# Side-chain changes in a nanobody against a Cellulomonas DUF1540 protein

The target is a DUF1540 domain-containing protein from Cellulomonas.

Target sequence: MSTLAELPPVASCSVDGCSYNDHHSCHAAAITVGGTGDAQCATFIPLSAKGGLDKVVSHVGACQRQDCQHNAHLECGADSIRVGAGHDLADCLTFAPR

Starting nanobody, numbered sequentially along the chain: QVKLQESGGGLVQPGESLTLSCAVSVRTEIFHAMGWYRQAPGKQREMVASIFSNGGTNYLDSVKGRFTVSRDNTKNTVKLQMNSLKPEDTAIYYCNAIKATLGSFSRYWGQGTQVTVSS

Predicted structure:
Amino acid sequence: MSTLAELPPVASCSVDGCSYNDHHSCHAAAITVGGTGDAQCATFIPLSAKGGLDKVVSHVGACQRQDCQHNAHLECGADSIRVGAGHDLADCLTFAPR
Amino acid sequence: QVKLQESGGGLVQPGESLTLSCAVSVRTEIFHAMGWYRQAPGKQREMVASIFSNGGTNYLDSVKGRFTVSRDNTKNTVKLQMNSLKPEDTAIYYCNAIKATLGSFSRYWGQGTQVTVSS
């Protein structure tokens, strides 16, 4: 809990159109979860270029959704999250309202 | 001025097909994602199908195998082929386009076209 290595990983992401997605893994250094309706990956970007860090599986660096039961101090306390299509393109599928 | 205009909605019987079309007033190559959302009365608007600039597609689980999204950049259009329609597919269908920047999106919406599948 006291190190960056203890942040929850993005266990999978099914958003194949995201620049950071490779074989359902997110290669961004970290993601932010936000959104006012559905909880969403705010780091999602659908450019034609691929990006990210080859050897990194991303983690949740911040979460703006204080209405999620996993949220503590604007960080995610879940064991891991999944990102995919929900009501929108790139939802946090692990979101659990309080 | 980006304008999106849907067409092709209507009233159909279960099992029938419809093709929705979205005409875009600018070159569609500028958008990083385009697609279709729908909203039934009293429900939250939901993504139905999306097509990305890299050609990848995402679909709502309940429409996979029945609906197909496509983009034609030479005609600046996006289409939704809807097969095997069910009463549950009744909604207003909206064309959507996204021009992405790092960490942010500009979203553009059409006015919607009604699809009604009789029960």

Every structure and every effect on binding described here is a computed prediction, not a measurement.

## CDR2 and CDR1 against the target's loops

The first variant makes N58D in the binder's CDR2, where N58 grazes target S14, V15, D16, A85 and L89. The change decreases predicted affinity, so the starting design remains the running best. The variant has no reliable placement on the target; one possibility is that the added negative charge repels target D16.

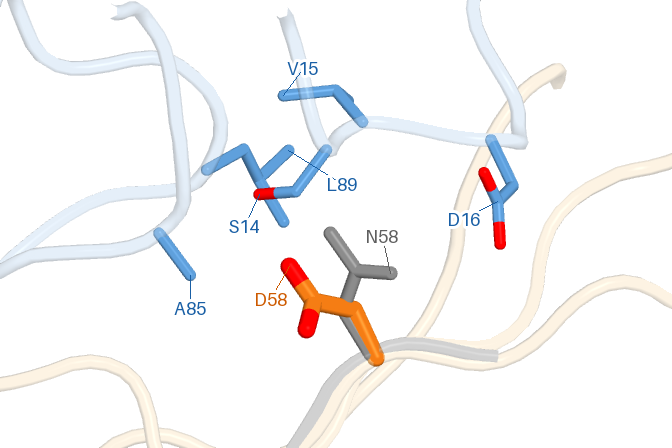
N58D laid onto the earlier pose, with the old side chain gray, the new one orange, and target S14, V15, D16, A85 and L89 blue. In every panel, a dashed line is a polar contact in that particular model; the description keeps to bonds found in a majority of the models.

F52H alters a CDR2 ring that rests on target G17, F44 and P46. Predicted affinity following this change, relative to the running best, decreases. The pose becomes uncertain, perhaps because a smaller, more polar ring suits this nonpolar patch poorly.

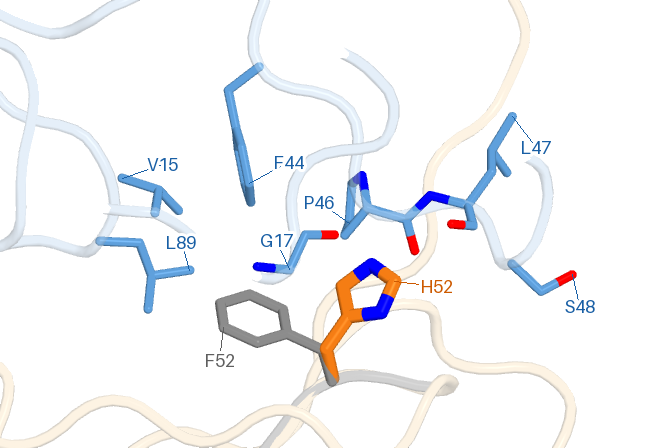
F52H laid onto the earlier pose, near target G17, F44 and P46.

H32N in CDR1 comes together with G56A in CDR2. Binder H32 lies against target P46 and L47, while G56 has no lasting contact. Introduce both and modelled binding improves, giving a new running best. N32 touches target P46 and hydrogen-bonds to its backbone, A56 meets target D16, and binder A100 loses contact with P46. Either new interaction could help, and their contributions cannot be separated.

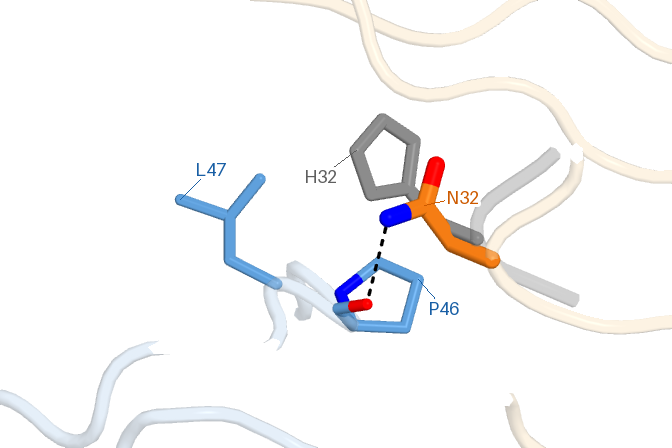
H32N beside target P46 and L47.

N32M replaces the binder amide that bonds to the backbone of target P46. The change sharply decreases predicted affinity. No dependable pose emerges; methionine is longer and cannot donate a hydrogen bond, and either difference may matter.

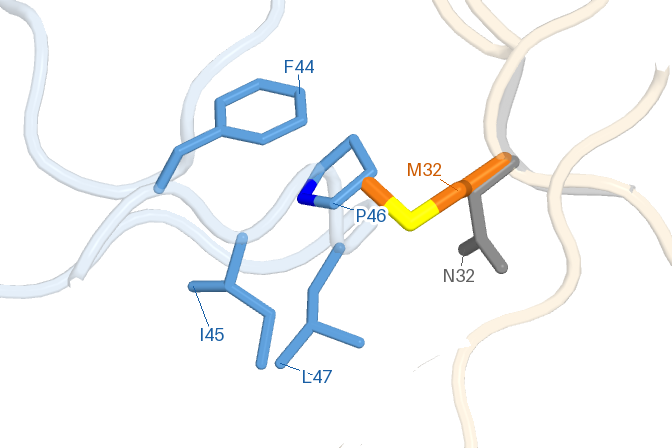
N32M laid onto the earlier pose, near target F44, I45, P46 and L47.

A33I enlarges a CDR1 residue that has no persistent target contact. Computed affinity following the change is roughly maintained, and the running best keeps alanine. I33 reaches target F44, P46 and L89, and binder F105 picks up P46, so extra nonpolar contact does not necessarily bring a gain.

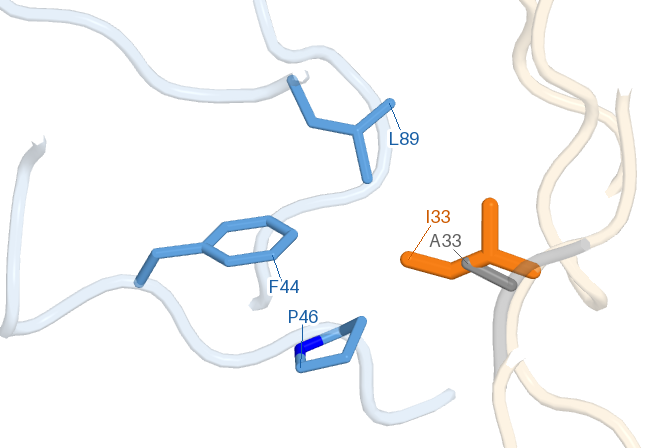
A33I with target F44, P46 and L89.

F52N removes the binder ring covering target G17, F44 and P46. Introduce it and the result is a steep decline in predicted binding. The complex is poorly defined, plausibly because a small polar amide cannot replace the ring's broad hydrophobic face.

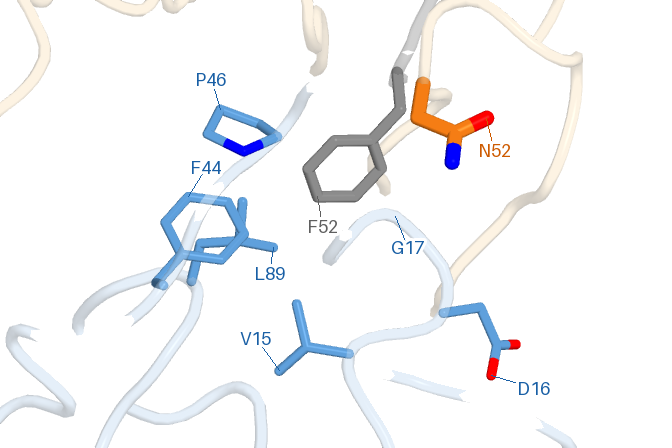
F52N near target G17, F44, P46 and L89.

## The CDRs around target P46 and D88

N32Y puts a phenol ring where the binder's asparagine bonds to the backbone of target P46. The change greatly decreases modelled affinity. The nanobody finds no clear pose, suggesting that tyrosine is too bulky here and that its distant hydroxyl cannot stand in for the amide.

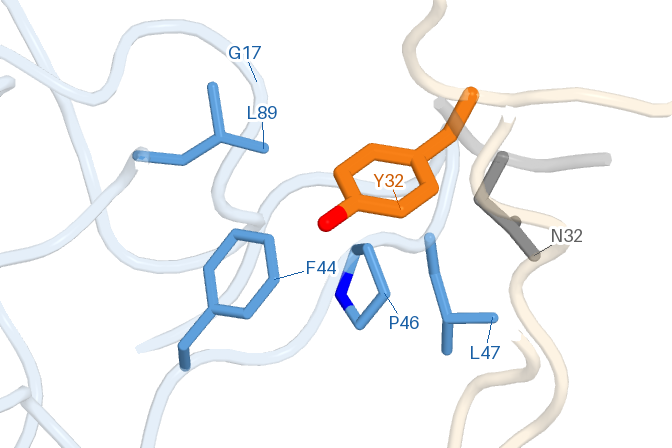
N32Y near target F44, P46 and L47.

R107Q neutralizes the CDR3 residue that forms a salt bridge with target D88. Predicted affinity, with the running best as reference, falls steeply. The variant cannot be placed with confidence. Glutamine is shorter and uncharged, so loss of the ion pair is the likely cause.

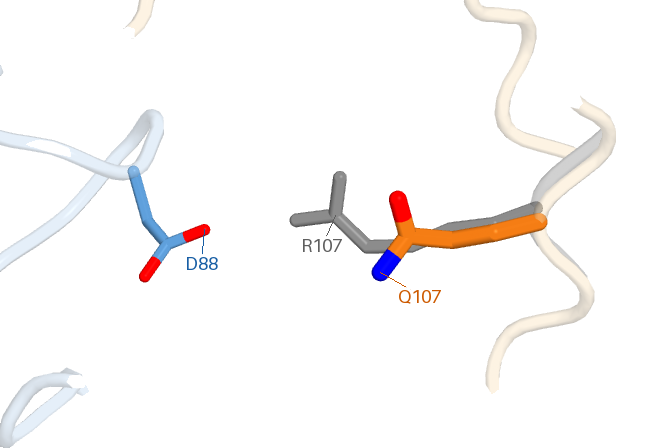
R107Q with target D88.

N32F exchanges the CDR1 amide at target P46 for a nonpolar ring. With it comes a large decline in computed binding. The pose is again unresolved, and as with methionine and tyrosine, added bulk and a lost backbone hydrogen bond probably explain the result.

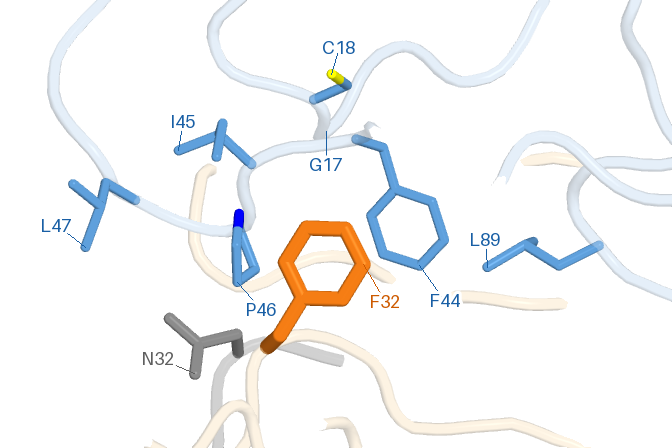
N32F near target F44, I45, P46 and L47.

F52W and S53T change adjacent CDR2 residues: F52 sits on target G17, F44 and P46, and S53 only brushes P46. Together they strongly decrease predicted affinity. No trustworthy pose remains. The larger indole may overfill the site, but a contribution from threonine cannot be excluded.

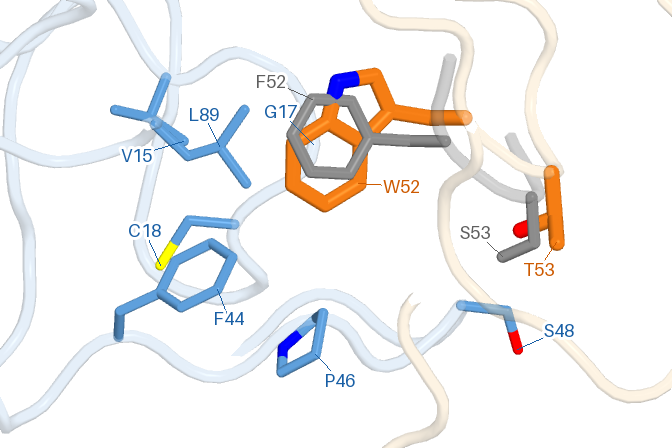
F52W and S53T near target G17, F44, P46 and S48.

## CDR3 beside target F44

F105L trims the CDR3 side chain that leans on target F44. Modelled affinity following the change increases, and this variant becomes the running best. L105 keeps the same partner, so the contacts alone do not explain the gain; a smaller, more flexible hydrophobe may fit the ring more comfortably.

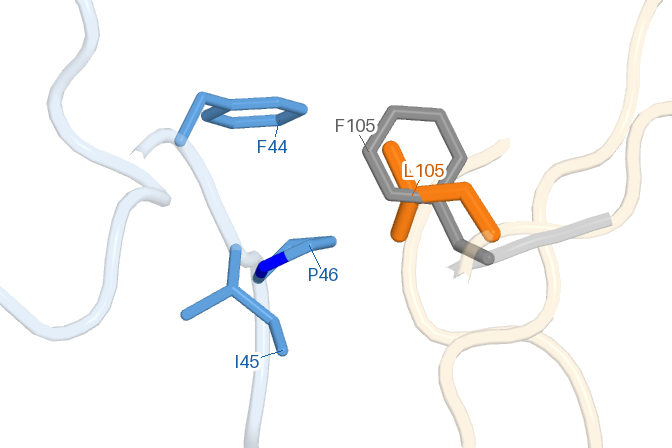
F105L beside target F44, I45 and P46.

L105F and R107K alter the binder's contact with target F44 and its salt bridge to target D88. Introduce the pair and predicted binding declines sharply. F105 now lies on target P46 instead of F44, while K107 still pairs with D88. Undoing the leucine change probably accounts for part of the drop, and lysine may be an imperfect substitute for arginine's broader charged group.

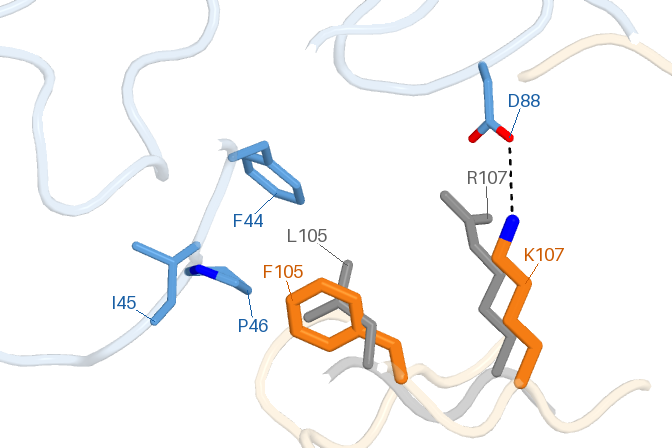
L105F and R107K with target F44, I45, P46 and D88.

I98Q places an amide in CDR3 where isoleucine lightly touches target P46 and L89. The change decreases computed affinity. Q98 only skims target F44, and binder S50 gains a contact with target L89. A polar group is presumably costly among these hydrophobic neighbors.

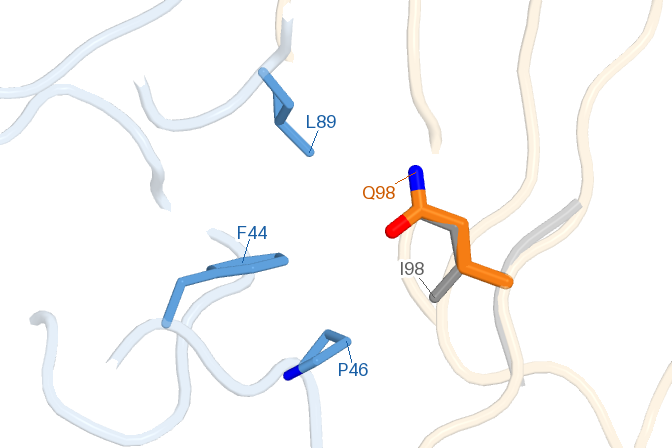
I98Q with target F44, P46 and L89.

## The CDRs along target S14–G17 and F44–S48

N58P changes a CDR2 residue that, in the running best, hydrogen-bonds to the backbone of target S14. Predicted affinity following the change increases, and the proline is carried forward. P58 merely grazes target L89, but binder N54 gains a hydrogen bond to the backbone of target D16. Proline may hold CDR2 in a useful shape without the charge that aspartate brings.

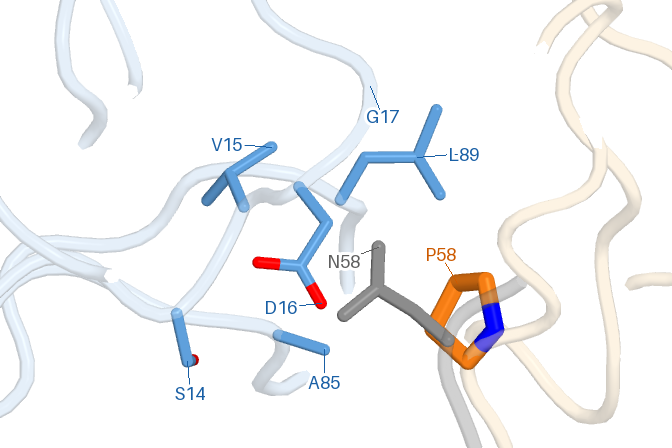
N58P near target S14, D16 and L89.

F31I swaps hydrophobic residues at a CDR1 position with no consistent target contact. Introduce it and there is no real shift in modelled binding, so the running best keeps phenylalanine. I31 does not engage the target either, which likely explains the indifference.

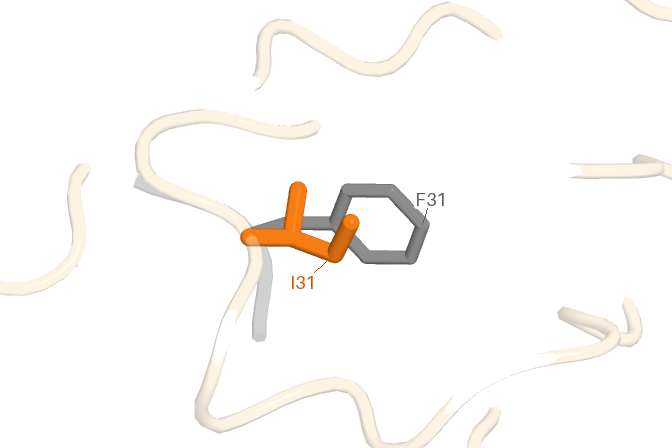
F31I, with no target residue close enough to be drawn.

S53I enlarges a CDR2 serine that has no stable partner in the running best. The change increases predicted affinity and is carried forward. I53 rests against target S48, suggesting that the longer side chain spans a gap that serine leaves open.

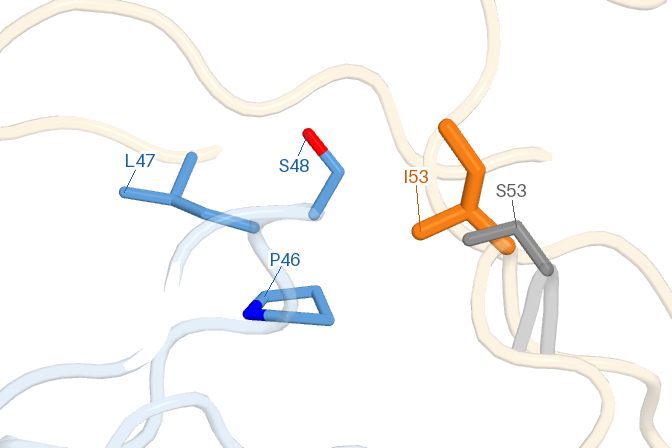
S53I with target P46, L47 and S48.

L105A shortens the CDR3 side chain lying against target F44. Computed affinity, relative to the running best, decreases. A105 no longer holds a target contact. Alanine appears too short, making leucine the best fit of the three residues tried here.

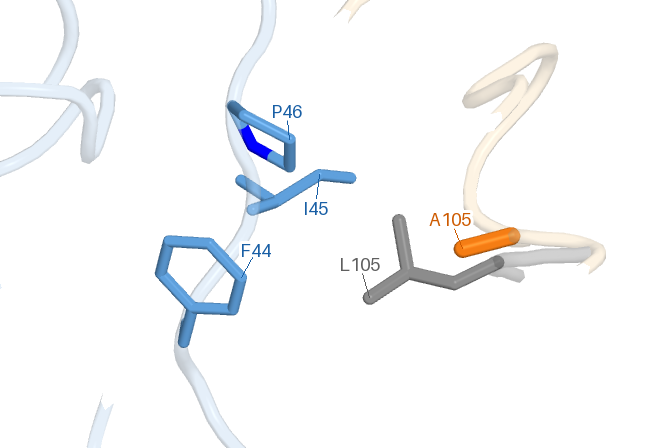
L105A near target F44, I45 and P46.

N32W and L105F put aromatic rings in place of the binder's amide at target P46 and its leucine at target F44. Introduce both and predicted binding drops steeply. The variant has no well-defined pose. Neither change can be assigned the whole loss, though tryptophan fits the pattern of bulky residues faring badly at position 32.

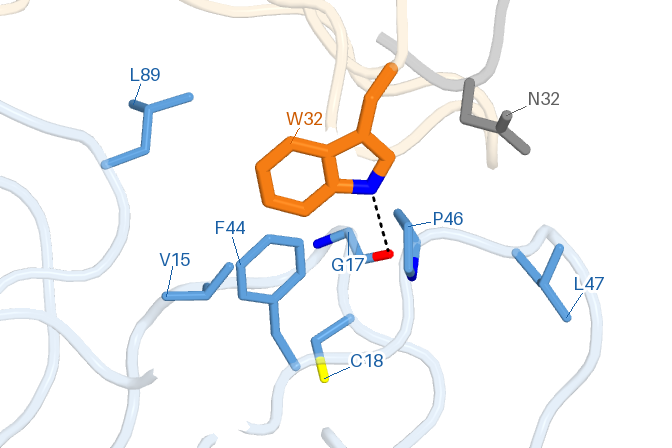
N32W near target F44, P46 and L47.

## The interface as a whole

The best design overall carries H32N, S53I, G56A, N58P and F105L. Its predicted binding is far better than that of the starting nanobody, and its interface is modelled with confidence.

Final sequence: QVKLQESGGGLVQPGESLTLSCAVSVRTEIFNAMGWYRQAPGKQREMVASIFINGATPYLDSVKGRFTVSRDNTKNTVKLQMNSLKPEDTAIYYCNAIKATLGSLSRYWGQGTQVTVSS

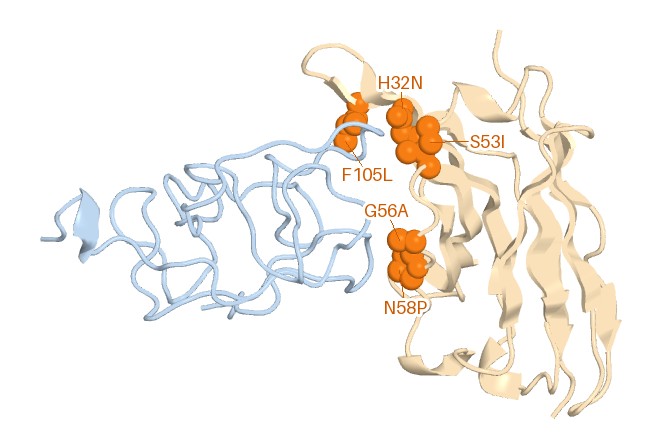
The final complex, with the target pale blue, the binder pale orange, and side chains that differ from the start as orange spheres.

The predictions favor a binder that covers the target's nonpolar loop surface with closely sized hydrophobic side chains. That means phenylalanine at binder position 52 against target G17, F44, P46 and L89, and leucine at 105 against F44. Isoleucine suits both position 53, beside target S48, and position 98.

Around this patch they favor specific polar partners: asparagine at binder position 32 for the backbone of target P46, and arginine at 107 for target D88. In CDR2, the preferred design combines P58 with N54 and A56, the latter two meeting target D16. The framework also takes part, although no variant tests it: binder Y37 hydrogen-bonds to target D88, Q44 to target D38, and the M47 backbone to that of target H87, which binder E46 also touches.

The predictions disfavor long or bulky replacements for binder N32, polar residues at 52 or 98, aspartate at 58, alanine or phenylalanine at 105, and loss of the positive charge at 107.